# Mutating a nanobody against a Bradyrhizobium DUF6894 protein

The starting design was a 114-residue nanobody (VHH) with no settled way of sitting on its target, a DUF6894 domain-containing protein from Bradyrhizobium. All structures and binding changes described here were predicted by computation, and none was observed experimentally.

Target sequence: MGRYFFDVIADGELTTDEEGMILPDMASVRREVSLSLADLARDTVRREGCPRLAISVRNEDGPICEAVFQWGLETKH

Starting nanobody: QVQLVESGGGLVQVGGSLRLSCVVSGSVSLIKNMGWYRQAPGKRREMVADITRSGITNYAGSVKGRFTISRDNAKKTSYLQMNNVKPEDTGVYYCRLYGFSSYWGQGTQVTVSS

Co-folded model of the target and the binder:
Amino acid sequence: MGRYFFDVIADGELTTDEEGMILPDMASVRREVSLSLADLARDTVRREGCPRLAISVRNEDGPICEAVFQWGLETKH
Amino acid sequence: QVQLVESGGGLVQVGGSLRLSCVVSGSVSLIKNMGWYRQAPGKRREMVADITRSGITNYAGSVKGRFTISRDNAKKTSYLQMNNVKPEDTGVYYCRLYGFSSYWGQGTQVTVSS
């Protein structure tokens, strides 16, 4: 069990997670960050928003991992 | 606009059961946890239960084994099943949605009578 904070970085802008989530293990952390990034990416793509999204996970001791989504649409001749 | 609407509160006898519901309306781009908090008169608001998007639950020790939280992600709804209620469960119960920001409902009163 631990408290994990999921900070969002969208096009260079940081939104800090001040509350965090209580999760039992790292498998759960990886699952939650992946689901959160997928949801956020789906919304961002629909709005033609930021091409790069990241969720940086930390605990009280510091950074743990970061999940990144980057997409692009390129027109060809 | 995001709006949280609680329902199901009321008067319940000691040992009885009550089911609270919270429906989220409006556009919310990120929902991490949904949860329930409560506040008795003159006391701080306290966490009762919350549930992650993937279904991981956390409970306050005073309600574990008696209360069950669940959520329906398609309906953006959370439920709190309160069983074997005690006088100490009396208070205003607030629905909470945790995403980019915290969103709170207006609260629903639960009163446990002997």

Residues are numbered sequentially along each chain, not by an antibody scheme. Each round mutated the best design so far, the incumbent, and was judged against it.

## Round 1: N33->W + S54->F + R96->L

Three polar binder residues, one in each CDR and none with assignable contacts, became hydrophobic. Together the mutations were expected to lower affinity for the target, and they were dropped. The variant could not be placed reliably either, so no contact explained the loss.

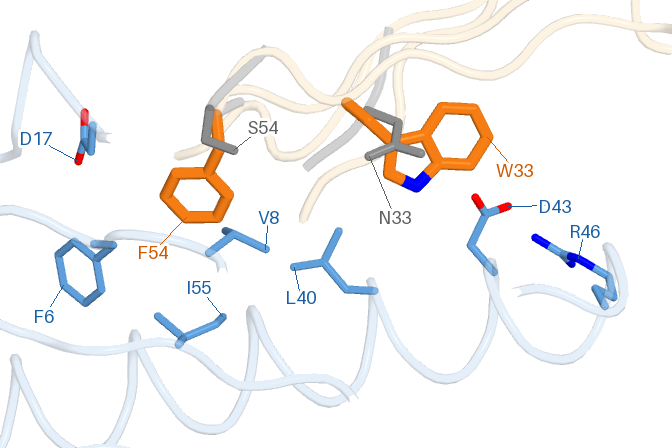
Binder S54->F and N33->W near target F6, V8, D17 and L40, the old binder laid onto the new pose, with old side chains gray, new ones orange and target residues blue. Throughout, dashed lines are the polar contacts of just the one model drawn; the text counts only contacts that most of the models share.

## Round 2: R53->H

Binder R53 in CDR2, whose partners were unknown, became a shorter, mostly neutral histidine. The prediction was that the target would be held about equally tightly. The pose stayed uncertain, and arginine was kept.

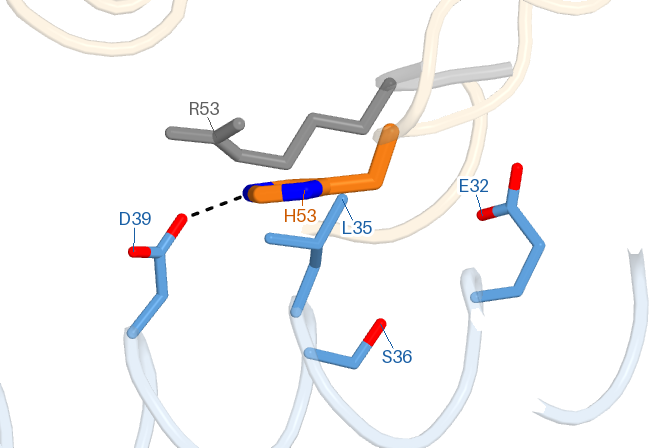
Binder R53->H with target E32, L35, S36 and D39.

## Round 3: R96->A

Binder R96 in CDR3, also without defined contacts, was cut back to alanine. The change hurt predicted binding and was discarded. That suggested the arginine contributed something, though neither design gave a trustworthy pose to show what.

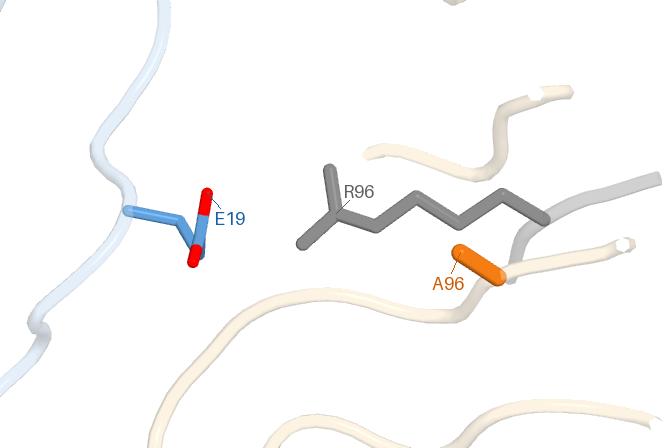
Binder R96->A with target E19.

## Round 4: K32->Y + T52->H + F100->M

One residue changed in each binder CDR, again with no known contacts to compare. Relative to the incumbent, the variant showed a computed loss of affinity. Its placement remained unresolved, no single mutation could be blamed, and the starting design stood.

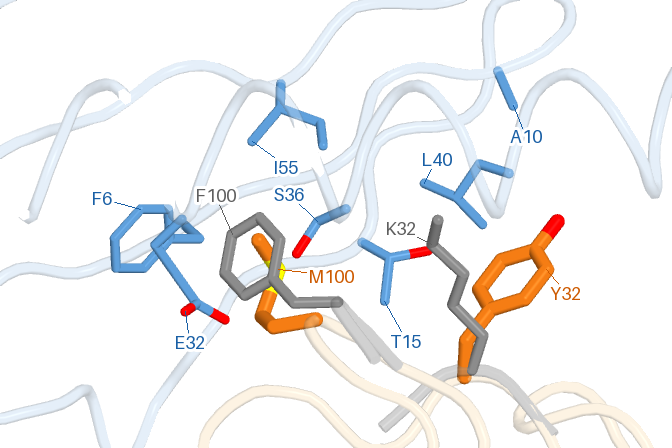
Binder F100->M and K32->Y near target F6, T15, E32 and L40, the old binder laid onto the new pose.

## Round 5: Y98->R

Binder Y98 in CDR3, with no established partner, traded its aromatic ring for a long, positively charged side chain. Predicted affinity increased greatly, and this variant became the incumbent.

The nanobody now took up a well-defined pose. R98 formed salt bridges with target D17 and E19, lay against E19 and hydrogen-bonded to the backbone of G20. A guanidinium group offers both charge and several hydrogen-bond donors, which probably let it anchor the binder on this acidic loop.

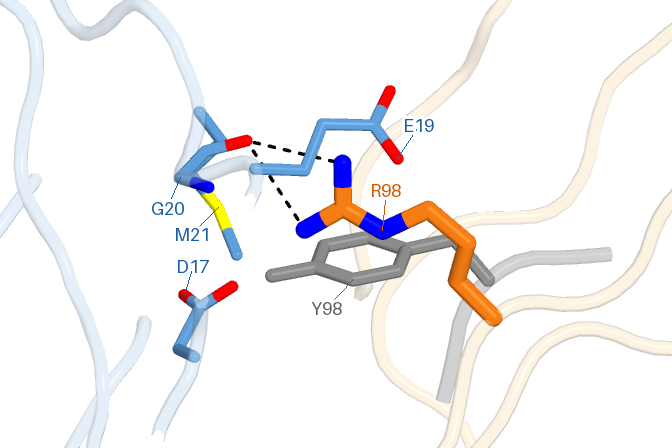
Binder Y98->R with target D17, E19, G20 and M21.

## Round 6: I56->V + R98->Y + F100->L

Binder I56 had rested on target P24, R98 had held the acidic loop, and F100 had covered target V8, T15 and L40. The three mutations were expected to lower affinity sharply and were not kept.

V56 touched target L23 instead, L100 no longer reached L40, and Y98 retained only its packing against E19. The lost salt bridges were the likeliest cause, although this round did not isolate them.

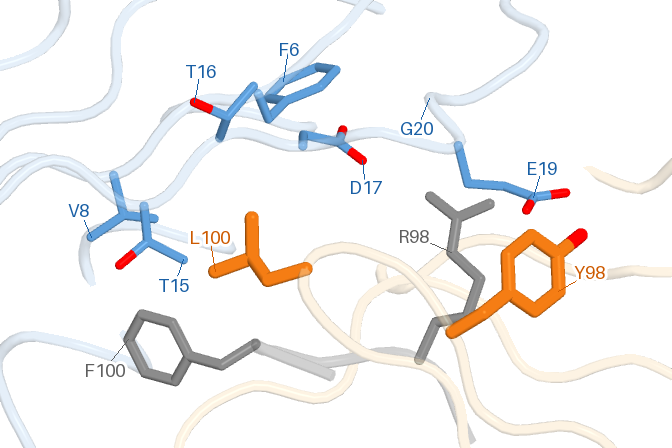
Binder R98->Y and F100->L with target V8, T15, D17, E19 and G20.

## Round 7: K32->Y + T52->R + F100->S

Binder K32 had hydrogen-bonded to the backbone of target F6, and binder T52 to target E32, both also leaning on M21. F100 had lain across target V8, T15 and L40. With these mutations, the target was predicted to be held far more weakly, and the incumbent stayed.

The defined pose was gone. Crowding around target M21 or the loss of the phenylalanine's nonpolar surface could each have contributed.

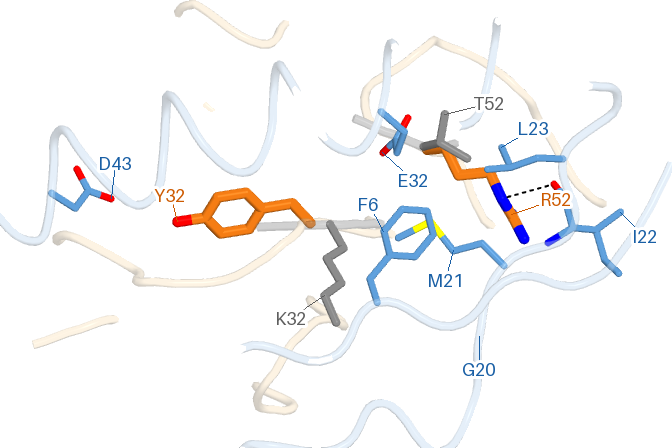
Binder K32->Y and T52->R with target F6, M21, I22 and E32.

## Round 8: L30->Q

Binder L30 in CDR1, which sat against S36 on the target helix, became glutamine. The change hurt modelled binding, so leucine remained.

Q30 only grazed target V8 and L40. Elsewhere, binder R53 lost its backbone hydrogen bond to target E32 and F100 left target L40, while I56 picked up target L23 and S28. The flexible amide seemed to seat poorly on the helix, letting the binder shift.

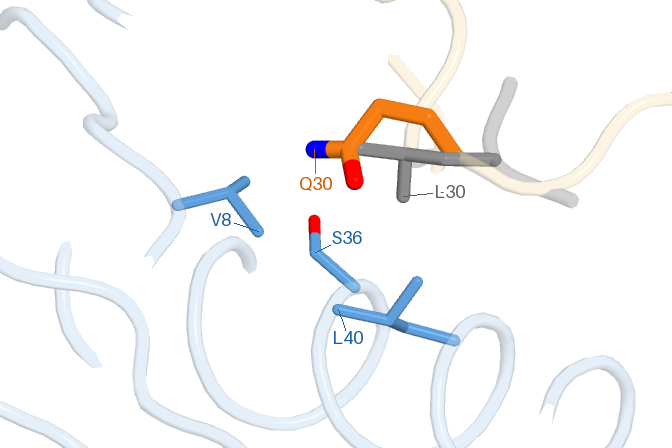
Binder L30->Q with target V8, S36 and L40.

## Round 9: K32->R + R53->F + I56->T

Binder K32 had contacted target F6 and M21, and I56 had touched P24. Binder R53 had run along the helix, with a backbone hydrogen bond to target E32, packing against L35 and a salt bridge to D39. Compared with the incumbent, the variant showed a predicted gain in affinity, and all three mutations were carried forward.

R32 kept the lysine's contacts and added packing and a salt bridge with target D17. F53 gave up its salt bridge but kept the backbone bond and spread over target L35, S36 and D39, while T56 met L23. Binder S54 gained contact with target E32, L30 left target S36, and R98 lost its salt bridge to E19. The new charge pair and broader helix packing were both plausible sources of the gain.

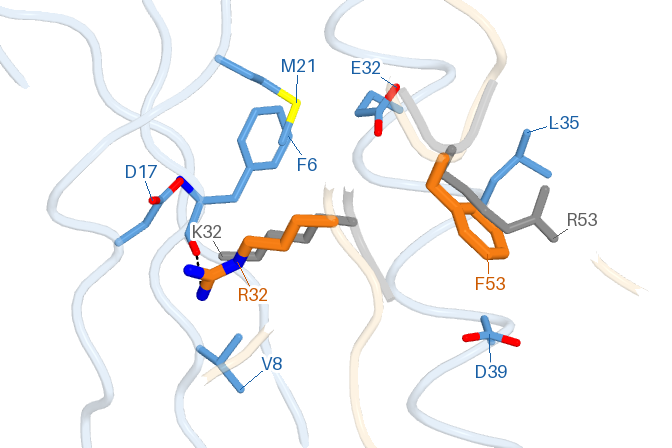
Binder K32->R and R53->F with target F6, D17, M21, L35 and D39.

## Round 10: F53->L

Binder F53, lying over target L35, S36 and D39, became leucine. This was expected to leave affinity essentially intact, and phenylalanine stayed.

L53 preserved the backbone bond to target E32 and the packing against L35 and S36, losing only D39. An aliphatic side chain apparently served about as well as a ring.

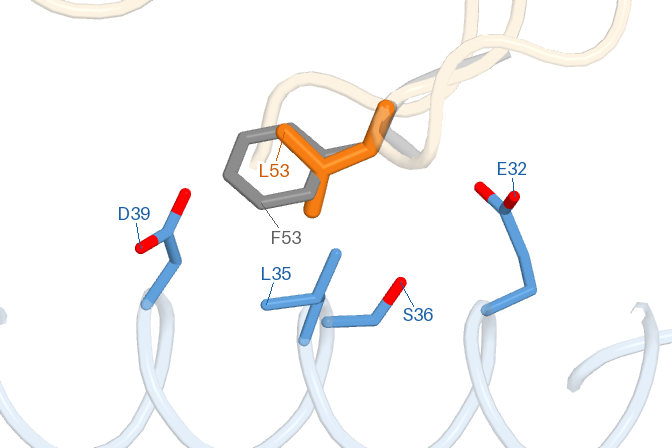
Binder F53->L with target E32, L35, S36 and D39.

## Round 11: S102->T

Binder S102 in CDR3, which had no consistent contact with the target, gained a methyl group. Computed affinity roughly matched the incumbent's, and the mutation was not adopted.

T102 likewise stayed out of the interface. Binder R98 regained its salt bridge to target E19, with no evident benefit.

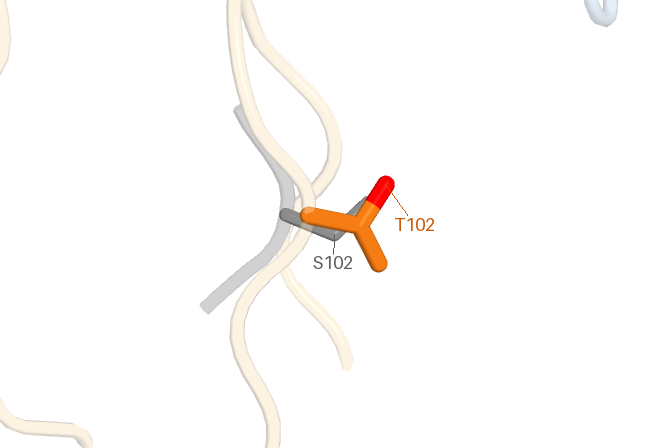
Binder S102->T, with no target residue near enough to be drawn.

## Round 12: R32->A

Alanine replaced binder R32, which had bonded to the target F6 backbone, paired with D17 and lain against D17 and M21. The target was predicted to be held much more weakly, so arginine was retained.

The variant had no dependable pose. A methyl group could supply neither the reach nor the polar bonds, suggesting that this position was a second anchor.

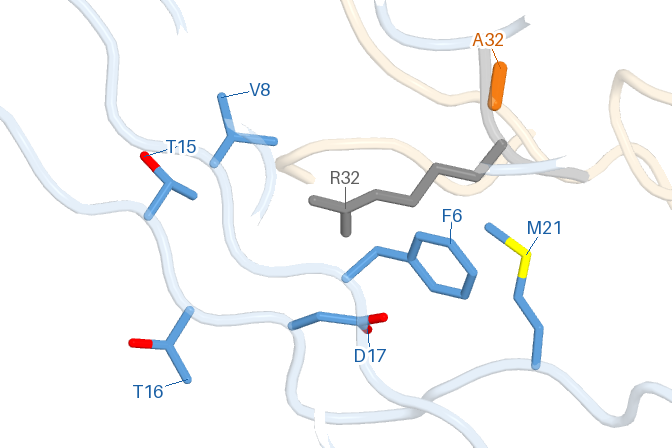
Binder R32->A with target F6, D17 and M21.

## Round 13: T52->R

Binder T52, tucked against target M21 and hydrogen-bonded to E32, became arginine. The change badly hurt predicted binding and was rejected.

The binder could no longer be placed with confidence. Although target E32 offered an opposite charge, there was probably too little room for so long a side chain. This mutation alone might therefore have accounted for round 7.

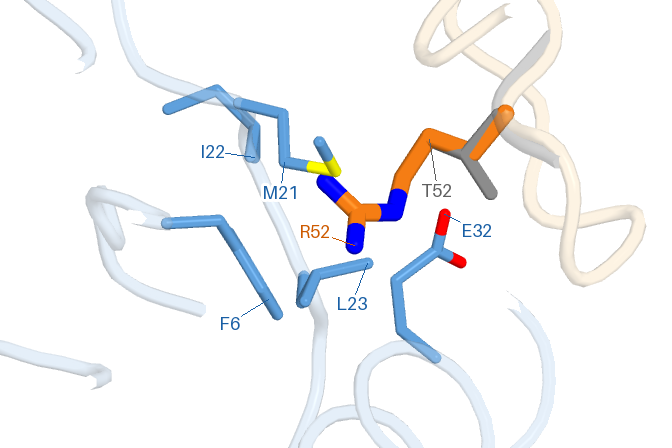
Binder T52->R, laid onto the earlier design's pose, with target F6, M21, L23 and E32.

## Round 14: L30->I + R32->K + N33->S

These were three conservative mutations in CDR1. Binder L30 had touched target L40, R32 had engaged F6, D17 and M21, and N33 had just brushed M21. The variant showed a large computed loss of affinity against the incumbent and was set aside.

Neither I30 nor S33 made lasting contact, and K32 kept target F6 and M21 but lost D17. Lysine had supported a defined pose earlier, so several small losses may have added up.

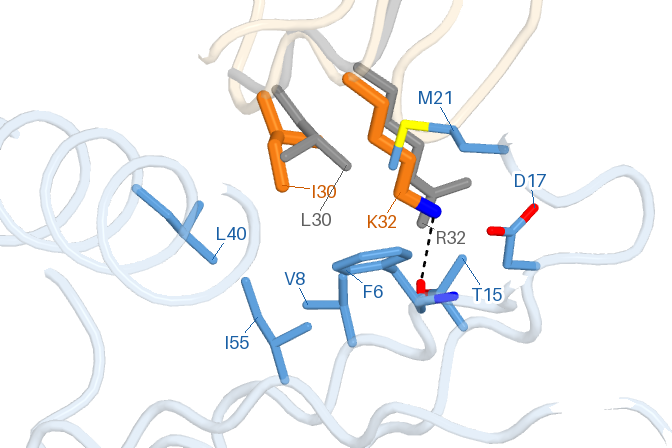
Binder R32->K and L30->I with target F6, D17, M21 and L40.

## Round 15: L30->H

Binder L30, resting on target L40, became histidine. Predicted affinity increased, and the variant took over as incumbent.

H30 packed against target S36, D39 and L40 and hydrogen-bonded to S36 and D39. Imidazole combines a flat face with polar nitrogens, which seemed to suit this partly polar stretch of helix. Since glutamine had fared worse than leucine on an earlier incumbent, shape probably mattered as well as polarity.

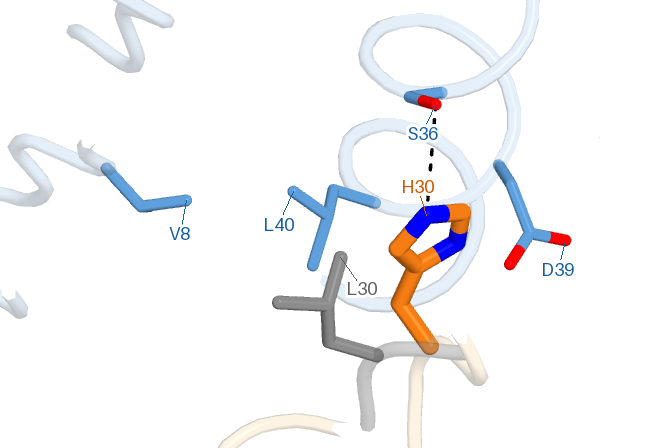
Binder L30->H with target V8, S36, D39 and L40.

## Round 16: F53->N

Asparagine replaced binder F53, which now lay on target L35 and D39 with its backbone bonded to E32. The mutation was expected to lower affinity steeply and was not taken up.

N53 kept the backbone bond and hydrogen-bonded to target D39, but the packing vanished. Binder H30 also lost both hydrogen bonds and its packing against D39, while binder S29 reached target D43. The small amide probably left target L35 uncovered and may have competed with H30 for D39.

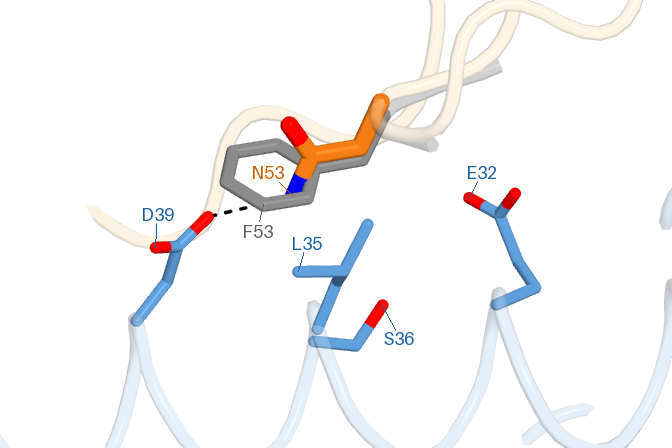
Binder F53->N with target E32, L35, S36 and D39.

## Round 17: R98->Y

Binder R98, which paired with target D17, lay against E19 and bonded to the G20 backbone, reverted to tyrosine. In the prediction the target was held far more weakly, and arginine stayed.

Y98 kept only the E19 packing. Binder H30 lost its bond to target S36, and R32 its packing against D17. The improvements elsewhere apparently could not replace the arginine's hold on the acidic loop.

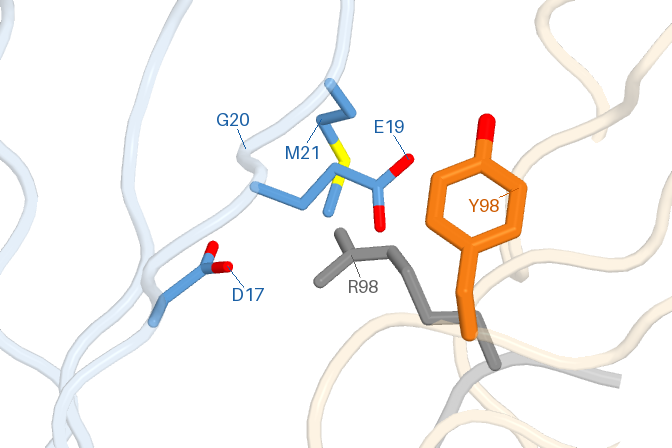
Binder R98->Y with target D17, E19, G20 and M21.

## The final design: L30->H + K32->R + R53->F + I56->T + Y98->R

The best design was the one from round 15, which also carried the mutations of rounds 5 and 9. It had a confidently modelled interface and was predicted to bind far better than the start.

Final nanobody: QVQLVESGGGLVQVGGSLRLSCVVSGSVSHIRNMGWYRQAPGKRREMVADITFSGTTNYAGSVKGRFTISRDNAKKTSYLQMNNVKPEDTGVYYCRLRGFSSYWGQGTQVTVSS

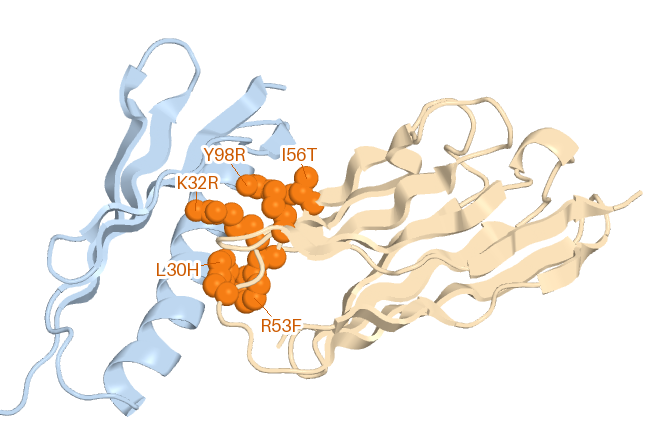
The whole final complex, with the target pale blue, the binder pale orange and the side chains that differ from the start as orange spheres.

## What this target wants from a binder

Above all, the predictions favored arginines facing the target's acidic loop. Binder R98 engaged target D17, E19 and the G20 backbone, while R32 lay against D17 and M21 and bonded to the F6 backbone. Tyrosine at 98 or alanine at 32 was each enough for a large predicted loss. Binder R96 paired with target E19 in the final model, a possible reason why removing it had been costly.

Along the target helix, the predictions favored histidine at binder position 30, bonding to target S36 and D39, and a hydrophobic residue at 53, either phenylalanine or leucine, over target L35. Glutamine at 30 and asparagine at 53 were the choices to avoid. At 52, a compact threonine fitted between target M21 and E32, whereas arginine cost the binder its pose.

Binder S54 against target R31 and E32, T56 on L23, N58 bonded to the I22 backbone, and F100 over V8 and T15 completed the interface. None of these four was varied alone, so their preferences remained less certain.